An arginine on a loop stands out at this site on the target, a DUF2513 domain-containing protein from Thalassospira. Beside it run strands bearing valine, isoleucine and phenylalanine. The starting design, a 63-residue minibinder, meets the arginine with glutamates and aromatic rings from two helices.

Target sequence: MVLNLFVGRRDSMHRDDSYLRDLLMEIEDSPDIVFITRRPLSASAELKKQNHHLELLCDCGFLARVNDNAYRLTSAGHDFTQALRNETIWSKTRSKVAEAGGYVTLEILSTIAIGYLKQEISKATGLTL

Starting binder: QKRRGDYRKISKENFEEVAKEFAEEYKEELKEAEKDEDKEELKEEYKSFVKNLLELFEKNFLQ

In silico complex, binder last:
């Protein structure tokens, strides 16, 4: 009963990996040290989606919370974003997620993307990473 | 994509512009909210937001 009542809410809170990639690149491209947001309960769907992804990134350590309305990108967040910027790595990452059933945790998503980045660096340098 | 909530440098001039943009969004949200309860929640959230924005400004420019 309770699970059925929350199914719709969970669906609206699903992680959108293309959106997450775009958000990370936007944050990294900003010259500011913080990304600022608002949190009204009556927020638009667009703002709720943004805030949801900010919290997911914070939970995984890719963003750090400066205050209730401000985040900064961490070193790990920069590394993840750098991997995601590469279109070939992004395409391979999406293919791997599809092979895994279309959904993986954010931690696994980052492991996949960074893994492909390490592979490219290994090919270019001859080093085992 | 628009850099809503992101600004290159925080200065007195840029801070005012940032605050103005959020104030315009807030005013539109108040117009669209029909219930008094929703309006009161928006006012409380906005007060907290302005406090946090001012704290960011103070940390970056007055310390």
């Amino acid at each position: 009963m309770v699970l059925n009542l929350f199914v719709g809410r969970r669906d609206s809170m699903h992680r959108d990996d293309s959106y997450l990639r775009d958000l990370l690149m936007e944050i990294e491209d900003s010259p500011d040290i913080v990304f600022i947001t608002r949190r009204p309960l009556s927020a638009s769907a667009e703002l709720k989606k943004q805030n949801h992804h900010l919290e997911l990134l914070c939970d995984c350590g890719f963003l750090a919370r400066v205050n209730d309305n401000a985040y900064r990108l961490t070193s790990a967040g920069h590394d993840f974003t750098q991997a995601l910027r590469n279109e070939t790595i992004w395409s391979k990452t999406r293919s791997k997620v599809a092979e895994a059933g279309g959904y993986v945790t954010l931690e696994i998503l980052s492991t996949i993307a960074i893994g492909y980045l390490k592979q490219e660096i290994s090919k270019a340098t001859g080093l085992t990473l | 994509q628009k850099r809503r909530g992101d600004y290159r440098k925080i200065s007195k001039e840029n801070f005012e512009e940032v605050a103005k943009e959020f104030a315009e969004e807030y005013k539109e949200e108040l117009k669209e909210a029909e219930k008094d309860e929703d309006k009161e929640e928006l006012k409380e959230e906005y007060k907290s937001f302005v406090k946090n924005l001012l704290e960011l400004f103070e940390k970056n420019f007055l310390q």

Every structure and change in binding here comes from a computer model, and none is measured. Each candidate carries mutations in the binder and is compared with the template, the best design so far.

## Candidate 1

Binder Arg8, on a strand, has no lasting hold on the target. True or false: with p.Arg8Ile, predicted binding falls below the template's.

Result: False; it is about the same. Isoleucine only grazes target Ile33, apparently burying too little surface to matter. The template stands.

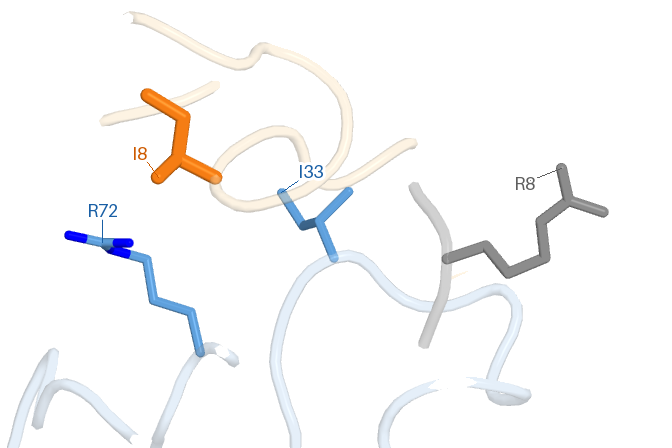
Mutation p.Arg8Ile near target Ile33 and Arg72, with the old side chain gray, the new one orange and target residues blue. Here and below, any dashes link polar atoms that lie close in one sampled model; the text counts only contacts that most of the models share.

## Candidate 2

In a binder loop, Asp6 rests against target Phe35, while Tyr7 makes no steady contact. In the model, do p.Asp6Pro and p.Tyr7Gly together tighten or loosen the complex?

Result: They tighten the modelled complex, and the pose shifts. Pro6 lies against target Glu46, Leu47 and Gln50, and the Gly7 backbone hydrogen-bonds to Gln50. Binder Leu42 slips off target Pro40, but binder Arg8 and Ile10 gain backbone hydrogen bonds with target Ile36 and Val34, respectively. The reshaped loop probably lets the strands pair, though neither mutation can be credited alone. Both enter the template.

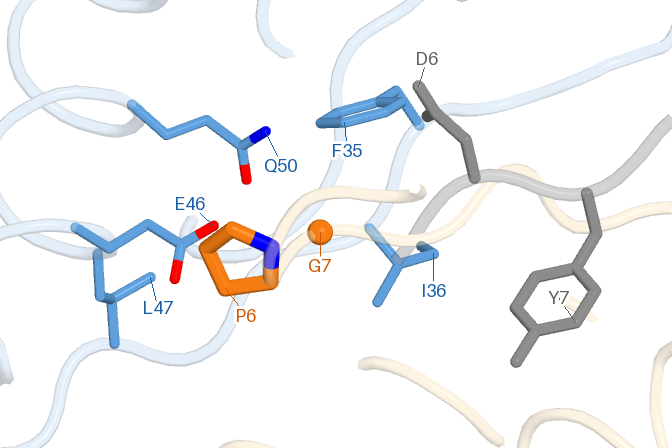
Mutations p.Asp6Pro and p.Tyr7Gly with target Phe35, Ile36, Glu46, Leu47 and Gln50.

## Candidate 3

Phe49, on the binder's second helix, sits against target Ile36, Arg38 and Asn69. Is the p.Phe49Tyr variant predicted to bind worse?

Result: Yes, far worse. The model cannot place the binder with confidence, so no contacts explain the loss. A snug site may leave no room for the added hydroxyl.

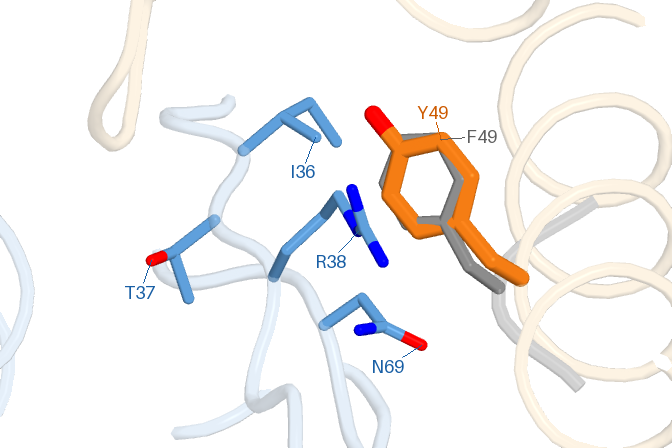
Mutation p.Phe49Tyr with target Ile36, Thr37, Arg38 and Asn69.

## Candidate 4

Binder Ile10 pairs its backbone with target Val34 and leans on Val34 and Ile36. Is p.Ile10Met predicted to enhance affinity, reduce it or be neutral?

Result: Affinity-enhancing, in the model. Methionine keeps the same partners, so the contacts alone do not explain the gain. Its flexible, unbranched chain may fit this nonpolar patch better. Met10 joins the template.

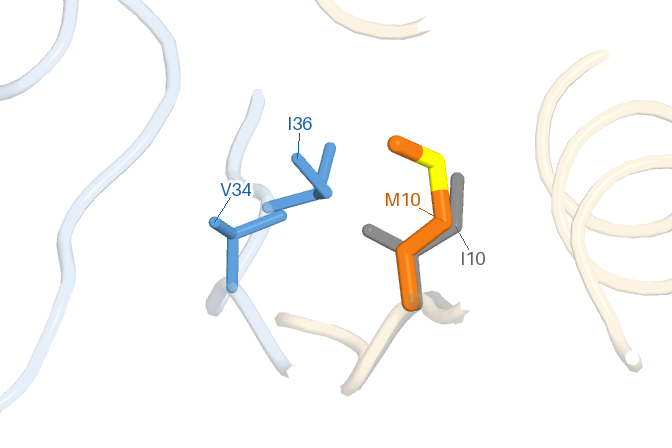
Mutation p.Ile10Met with target Val34 and Ile36.

## Candidate 5

Binder Pro6 nestles against target Glu46, Leu47 and Gln50. Does p.Pro6Glu raise predicted binding?

Result: It doesn't; it lowers it. Glutamate merely brushes Leu47 and Gln50. It likely gives up nonpolar packing while bringing a negative charge near Glu46. Proline stays.

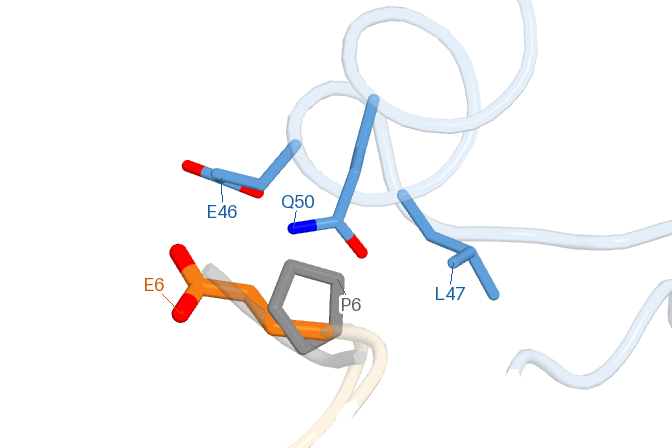
Mutation p.Pro6Glu with target Glu46, Leu47 and Gln50.

## Candidate 6

Back to binder Phe49 and its partners, target Ile36, Arg38 and Asn69. True or false: p.Phe49Ser leaves predicted binding weaker than the template's.

Result: True, and by a wide margin. Serine touches Arg38 and hydrogen-bonds to Asn69 but loses Ile36. Binder Lys9 also lets go of target Glu26, Asp29 and Ile33. A small polar group seemingly cannot replace the ring's broad surface.

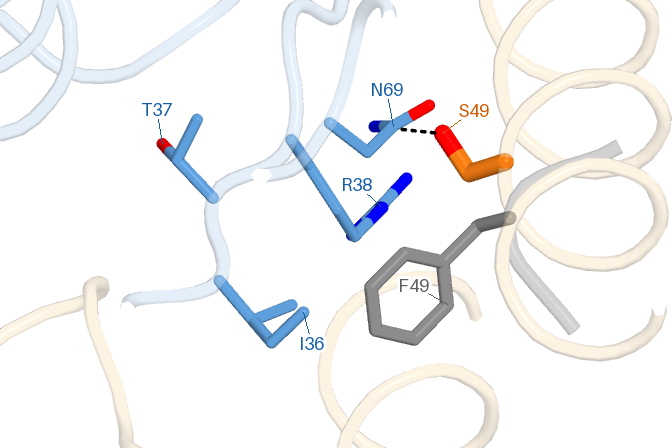
Mutation p.Phe49Ser with target Ile36, Thr37, Arg38 and Asn69.

## Candidate 7

Binder Arg3 forms a salt bridge with target Glu46, and binder Glu25, on the first helix, forms one with target Arg38. Do p.Arg3Leu and p.Glu25Lys tighten or loosen the modelled complex?

Result: They loosen it. Leu3 finds no steady partner, and Lys25 hardly reaches Arg38. Both salt bridges are gone, and lysine may repel the arginine, but the costs cannot be separated.

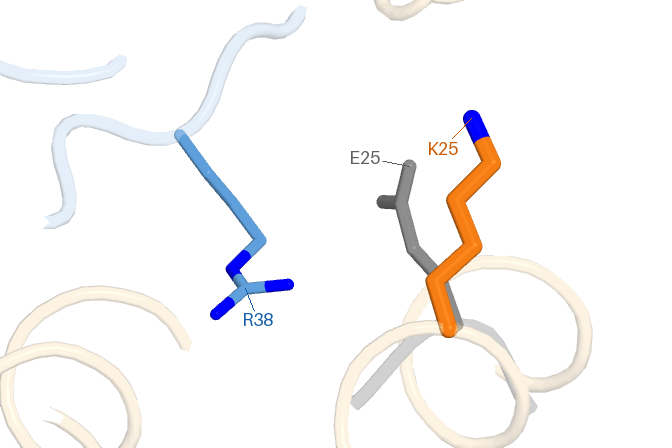
Mutation p.Glu25Lys with target Arg38.

## Candidate 8

Binder Met10 covers target Val34 and Ile36 and pairs with the Val34 backbone. Is the p.Met10Gln variant expected to bind worse?

Result: Yes, much worse in the model. Glutamine touches target Asp32 and Val34 and hydrogen-bonds to the Val34 backbone, but the backbone pairing and the Ile36 contact disappear. The pose shifts, pulling binder Pro6 off the target. Glutamine resembles methionine in size, so polarity is the likely problem.

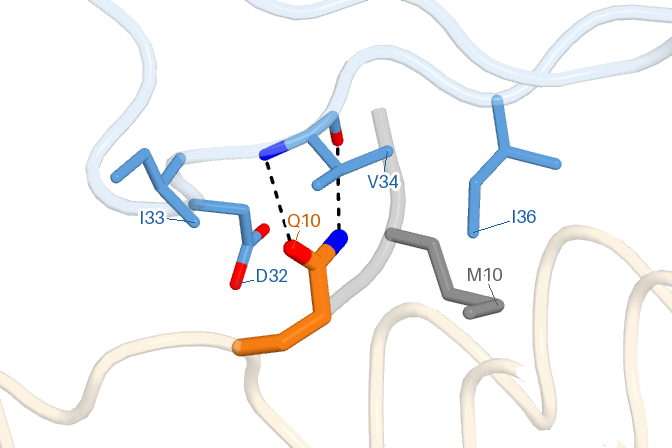
Mutation p.Met10Gln with target Asp32, Ile33, Val34 and Ile36.

## Candidate 9

Binder Phe22 lies on target Ile36 and Arg38, while binder Leu42 only skims Arg38 and Pro40. How does p.Phe22Trp with p.Leu42Glu rate for predicted affinity: enhancing, reducing or neutral?

Result: Strongly affinity-reducing, as computed. Trp22 keeps the same partners, and Glu42 meets target Pro40, Leu41 and Ser42, adding hydrogen bonds. Binder Lys9, however, loses target Asp29 and Ile33. These contacts neither explain so large a drop nor identify the mutation responsible.

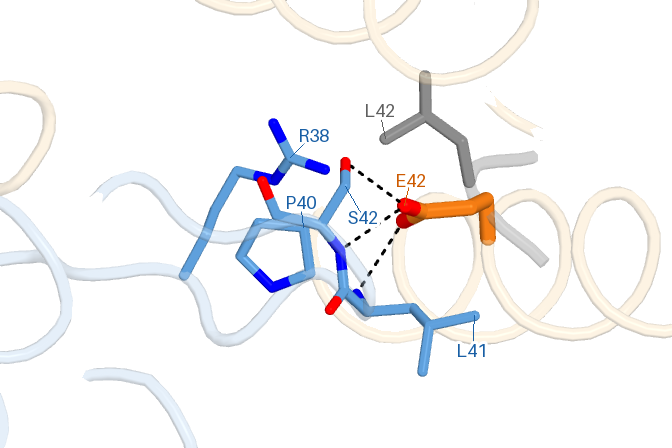
Mutation p.Leu42Glu with target Arg38, Pro40, Leu41 and Ser42.

## Candidate 10

Now consider only binder Leu42, at the fringe of target Arg38 and Pro40. Does p.Leu42Glu alone raise predicted binding?

Result: It doesn't; it lowers it sharply, and no reliable pose emerges. This mutation could account for the previous loss by itself. Since leucine has so little target contact, it may serve to hold the binder's helices together.

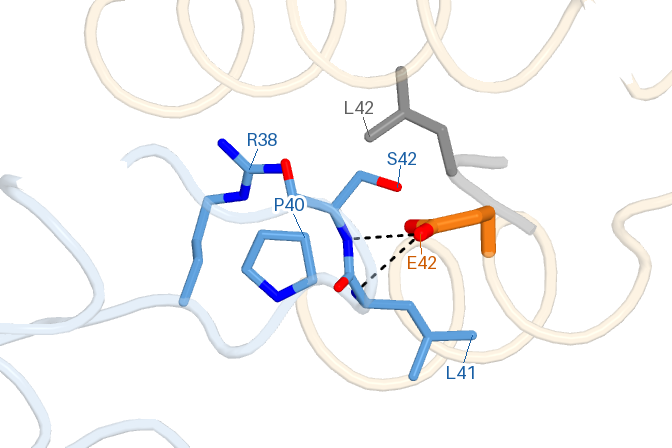
Mutation p.Leu42Glu alone, with target Arg38, Pro40, Leu41 and Ser42.

## Candidate 11

Binder Gly7 hydrogen-bonds through its backbone to target Gln50, and binder Phe49 touches target Ile36, Arg38 and Asn69. True or false: p.Gly7Met with p.Phe49Ile weakens predicted binding.

Result: True, severely. The modelled pose is too uncertain to read. Methionine might crowd the loop, or isoleucine might fill the ring's space poorly.

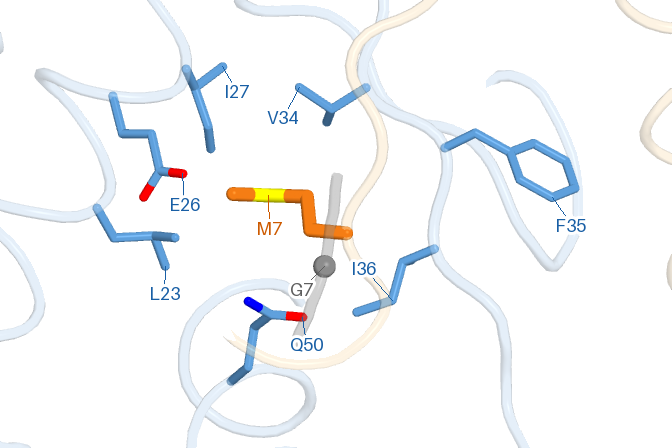
Mutation p.Gly7Met with nearby target residues, including Phe35, Ile36 and Gln50.

## Candidate 12

The template still sets Phe49 against target Ile36, Arg38 and Asn69. Does p.Phe49Trp tighten or loosen the modelled complex?

Result: It loosens it greatly. Tryptophan keeps those partners and adds a hydrogen bond to the backbone of target Thr37, but binder Glu45 stops packing against Arg38. The larger ring may disturb the fit around the arginine.

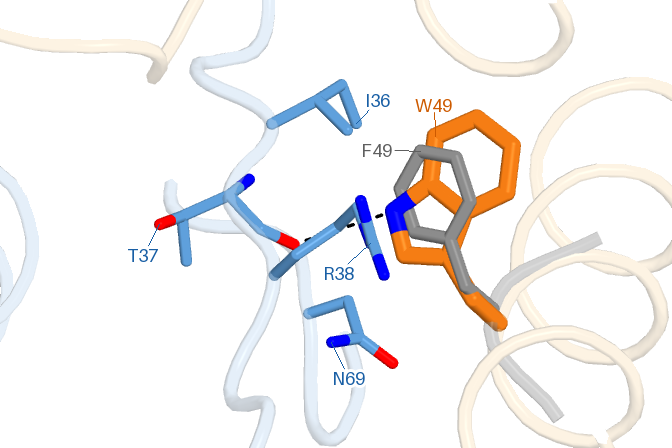
Mutation p.Phe49Trp with target Ile36, Thr37, Arg38 and Asn69.

## Candidate 13

Binder Lys9 touches target Glu26, Ile33 and Phe35, with a hydrogen bond to the Glu26 backbone and a salt bridge to Asp29. Binder Leu56 is only loosely near target Val34, Ile36 and their neighbours. With p.Lys9Leu and p.Leu56Val, is predicted binding worse?

Result: No, better. Leu9 settles on Glu26 and Phe35, and Val56 on Val34. Binder Asn52 now packs against target Asn69, and binder Glu55 hydrogen-bonds to target Asn67. Closer nonpolar packing plausibly outweighs the lost salt bridge, though each mutation's share is unknown. Both are carried forward.

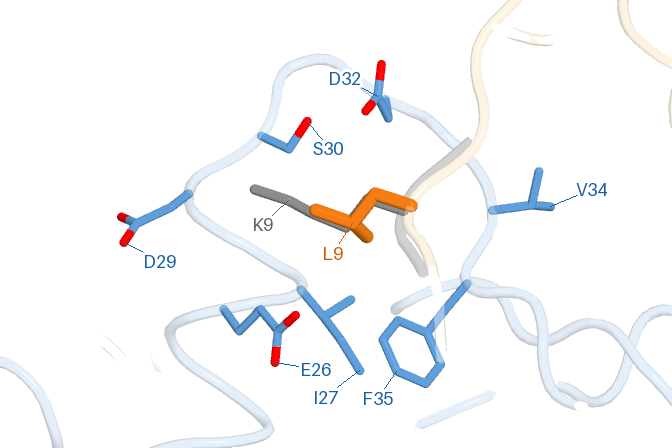
Mutation p.Lys9Leu with nearby target residues, including Glu26, Asp29 and Phe35.

## Candidate 14

Asn60, near the end of the binder's second helix, has no regular target partner. Categorise p.Asn60Leu by predicted affinity: enhancing, reducing or neutral.

Result: Roughly neutral in the model. Leucine just brushes target Val34 and Arg72, probably too far out to help. Asparagine stays.

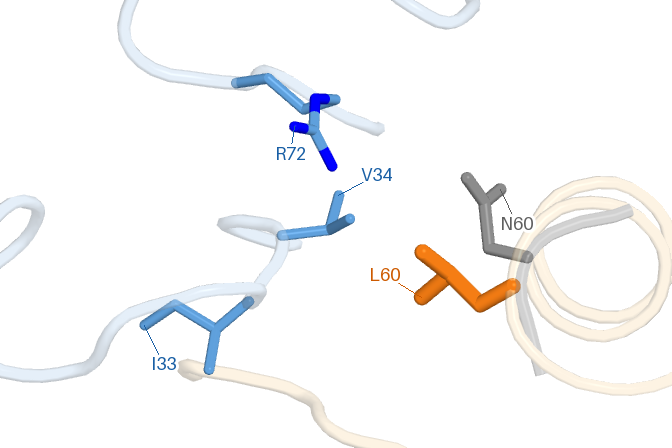
Mutation p.Asn60Leu with target Ile33, Val34 and Arg72.

## Candidate 15

Binder Arg8 pairs its backbone with target Ile36, and binder Phe49 contacts target Ile36, Arg38 and Asn69. Do p.Arg8Ala and p.Phe49Val raise predicted binding?

Result: They don't; it falls steeply. Ala8 preserves the pairing, whereas Val49 loses Ile36 and scarcely reaches the others. The missing ring is the likelier cause, although the mutations are not tested apart.

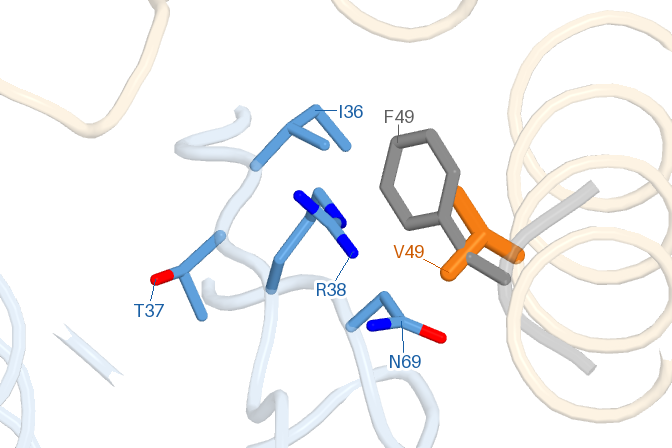
Mutation p.Phe49Val with target Ile36, Thr37, Arg38 and Asn69.

## Candidate 16

Binder Pro6 rests on target Glu46, Leu47 and Gln50. Binder Glu45 forms a salt bridge with target Arg38, hydrogen-bonds to the Arg39 backbone and lies along Arg39 and Pro40. True or false: p.Pro6Asn with p.Glu45Leu is predicted to bind less well than the template.

Result: True. Asn6 trades its packing for a hydrogen bond to Glu46, and Leu45 retains only contact with Arg39. Each site seems to lose chemistry that suits it, so either could be responsible.

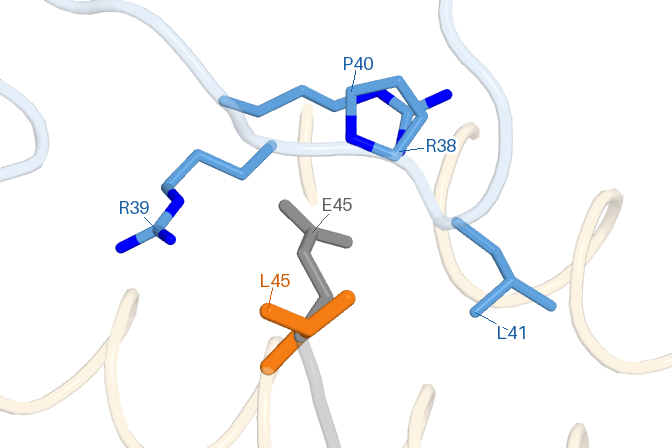
Mutation p.Glu45Leu with target Arg38, Arg39, Pro40 and Leu41.

## Candidate 17

Binder Gly7 bonds to target Gln50, while binder Glu45 grips target Arg38, Arg39 and Pro40. Do p.Gly7Thr and p.Glu45Ile tighten or loosen the modelled complex?

Result: They loosen it considerably. Thr7 loses the Gln50 bond and only grazes target Ile36, and Ile45 touches target Leu41 instead of the arginines. A strained loop and the missing salt bridge may both contribute.

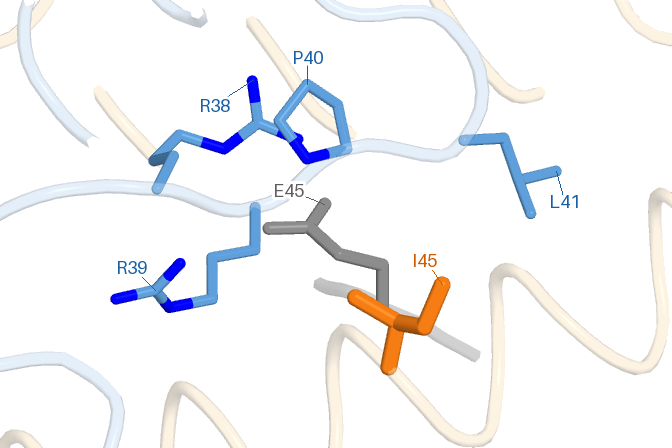
Mutation p.Glu45Ile with target Arg38, Arg39, Pro40 and Leu41.

## Candidate 18

Return to binder Pro6, against target Glu46, Leu47 and Gln50. Is the p.Pro6Leu variant predicted to bind worse?

Result: No, about equally. Leucine covers the same residues, suggesting that nonpolar contact matters more here than proline's rigidity. The template keeps proline.

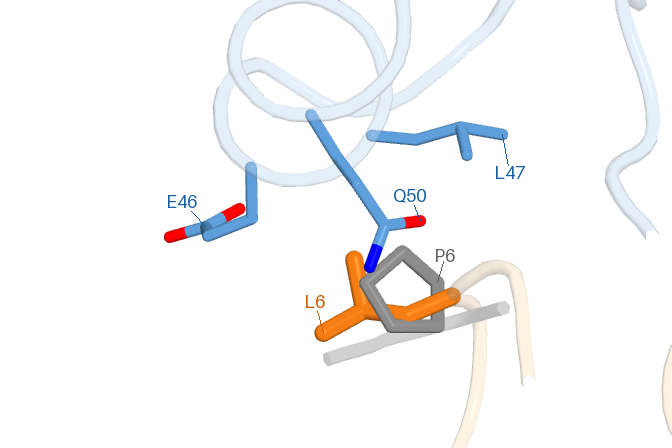
Mutation p.Pro6Leu with target Glu46, Leu47 and Gln50.

## Candidate 19

In the current template, Arg3 has no steady target contact, and Glu45 still holds target Arg38, Arg39 and Pro40. Do p.Arg3Lys and p.Glu45Met raise predicted binding?

Result: They don't; they lower it greatly. Lys3 also stays unengaged, while Met45 lies on target Pro40 and Leu41 without the salt bridge or hydrogen bond. Losing the carboxylate is the probable cause, though this pair cannot prove it.

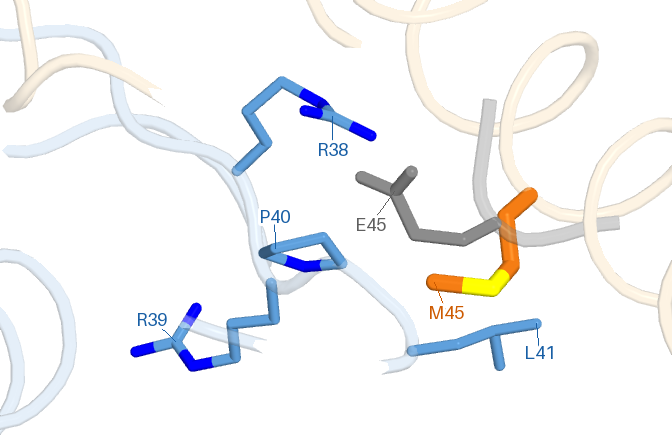
Mutation p.Glu45Met with target Arg38, Arg39, Pro40 and Leu41.

## What the target asks of a binder

The best design is candidate 13, carrying p.Asp6Pro, p.Tyr7Gly, p.Lys9Leu, p.Ile10Met and p.Leu56Val. It is predicted to bind far better than the starting design, with a confidently modelled interface.

Final binder: QKRRGPGRLMSKENFEEVAKEFAEEYKEELKEAEKDEDKEELKEEYKSFVKNLLEVFEKNFLQ

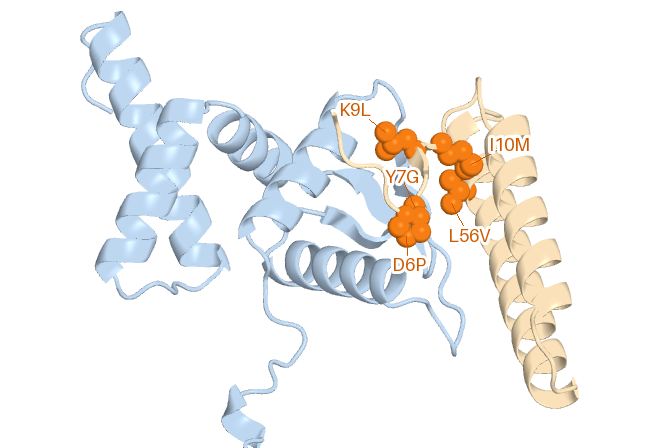
The final complex, with the target pale blue, the binder pale orange and side chains that differ from the start as orange spheres.

The predictions favor surrounding target Arg38 with acids and rings: binder Glu29 and Glu45 for salt bridges, and Phe22, Tyr46 and Phe49 for packing. Position 49 looks the strictest, since smaller, larger and hydroxylated replacements all fare far worse. Every candidate lacking Glu45 also loses ground, though always alongside another mutation.

They also favor a binder strand whose backbone pairs with target Val34 and Ile36, with methionine at 10, leucine at 9 against target Phe35, and Val56 reaching Val34 from the helix. The preceding loop does best with proline or leucine at 6 and glycine at 7. Binder Asn52 and Glu55 supply hydrogen bonds around target Asn67 and Asn69.

The predictions argue against glutamate at binder positions 6 and 42, glutamine at 10, and any trade of a snug nonpolar fit for an extra hydrogen bond.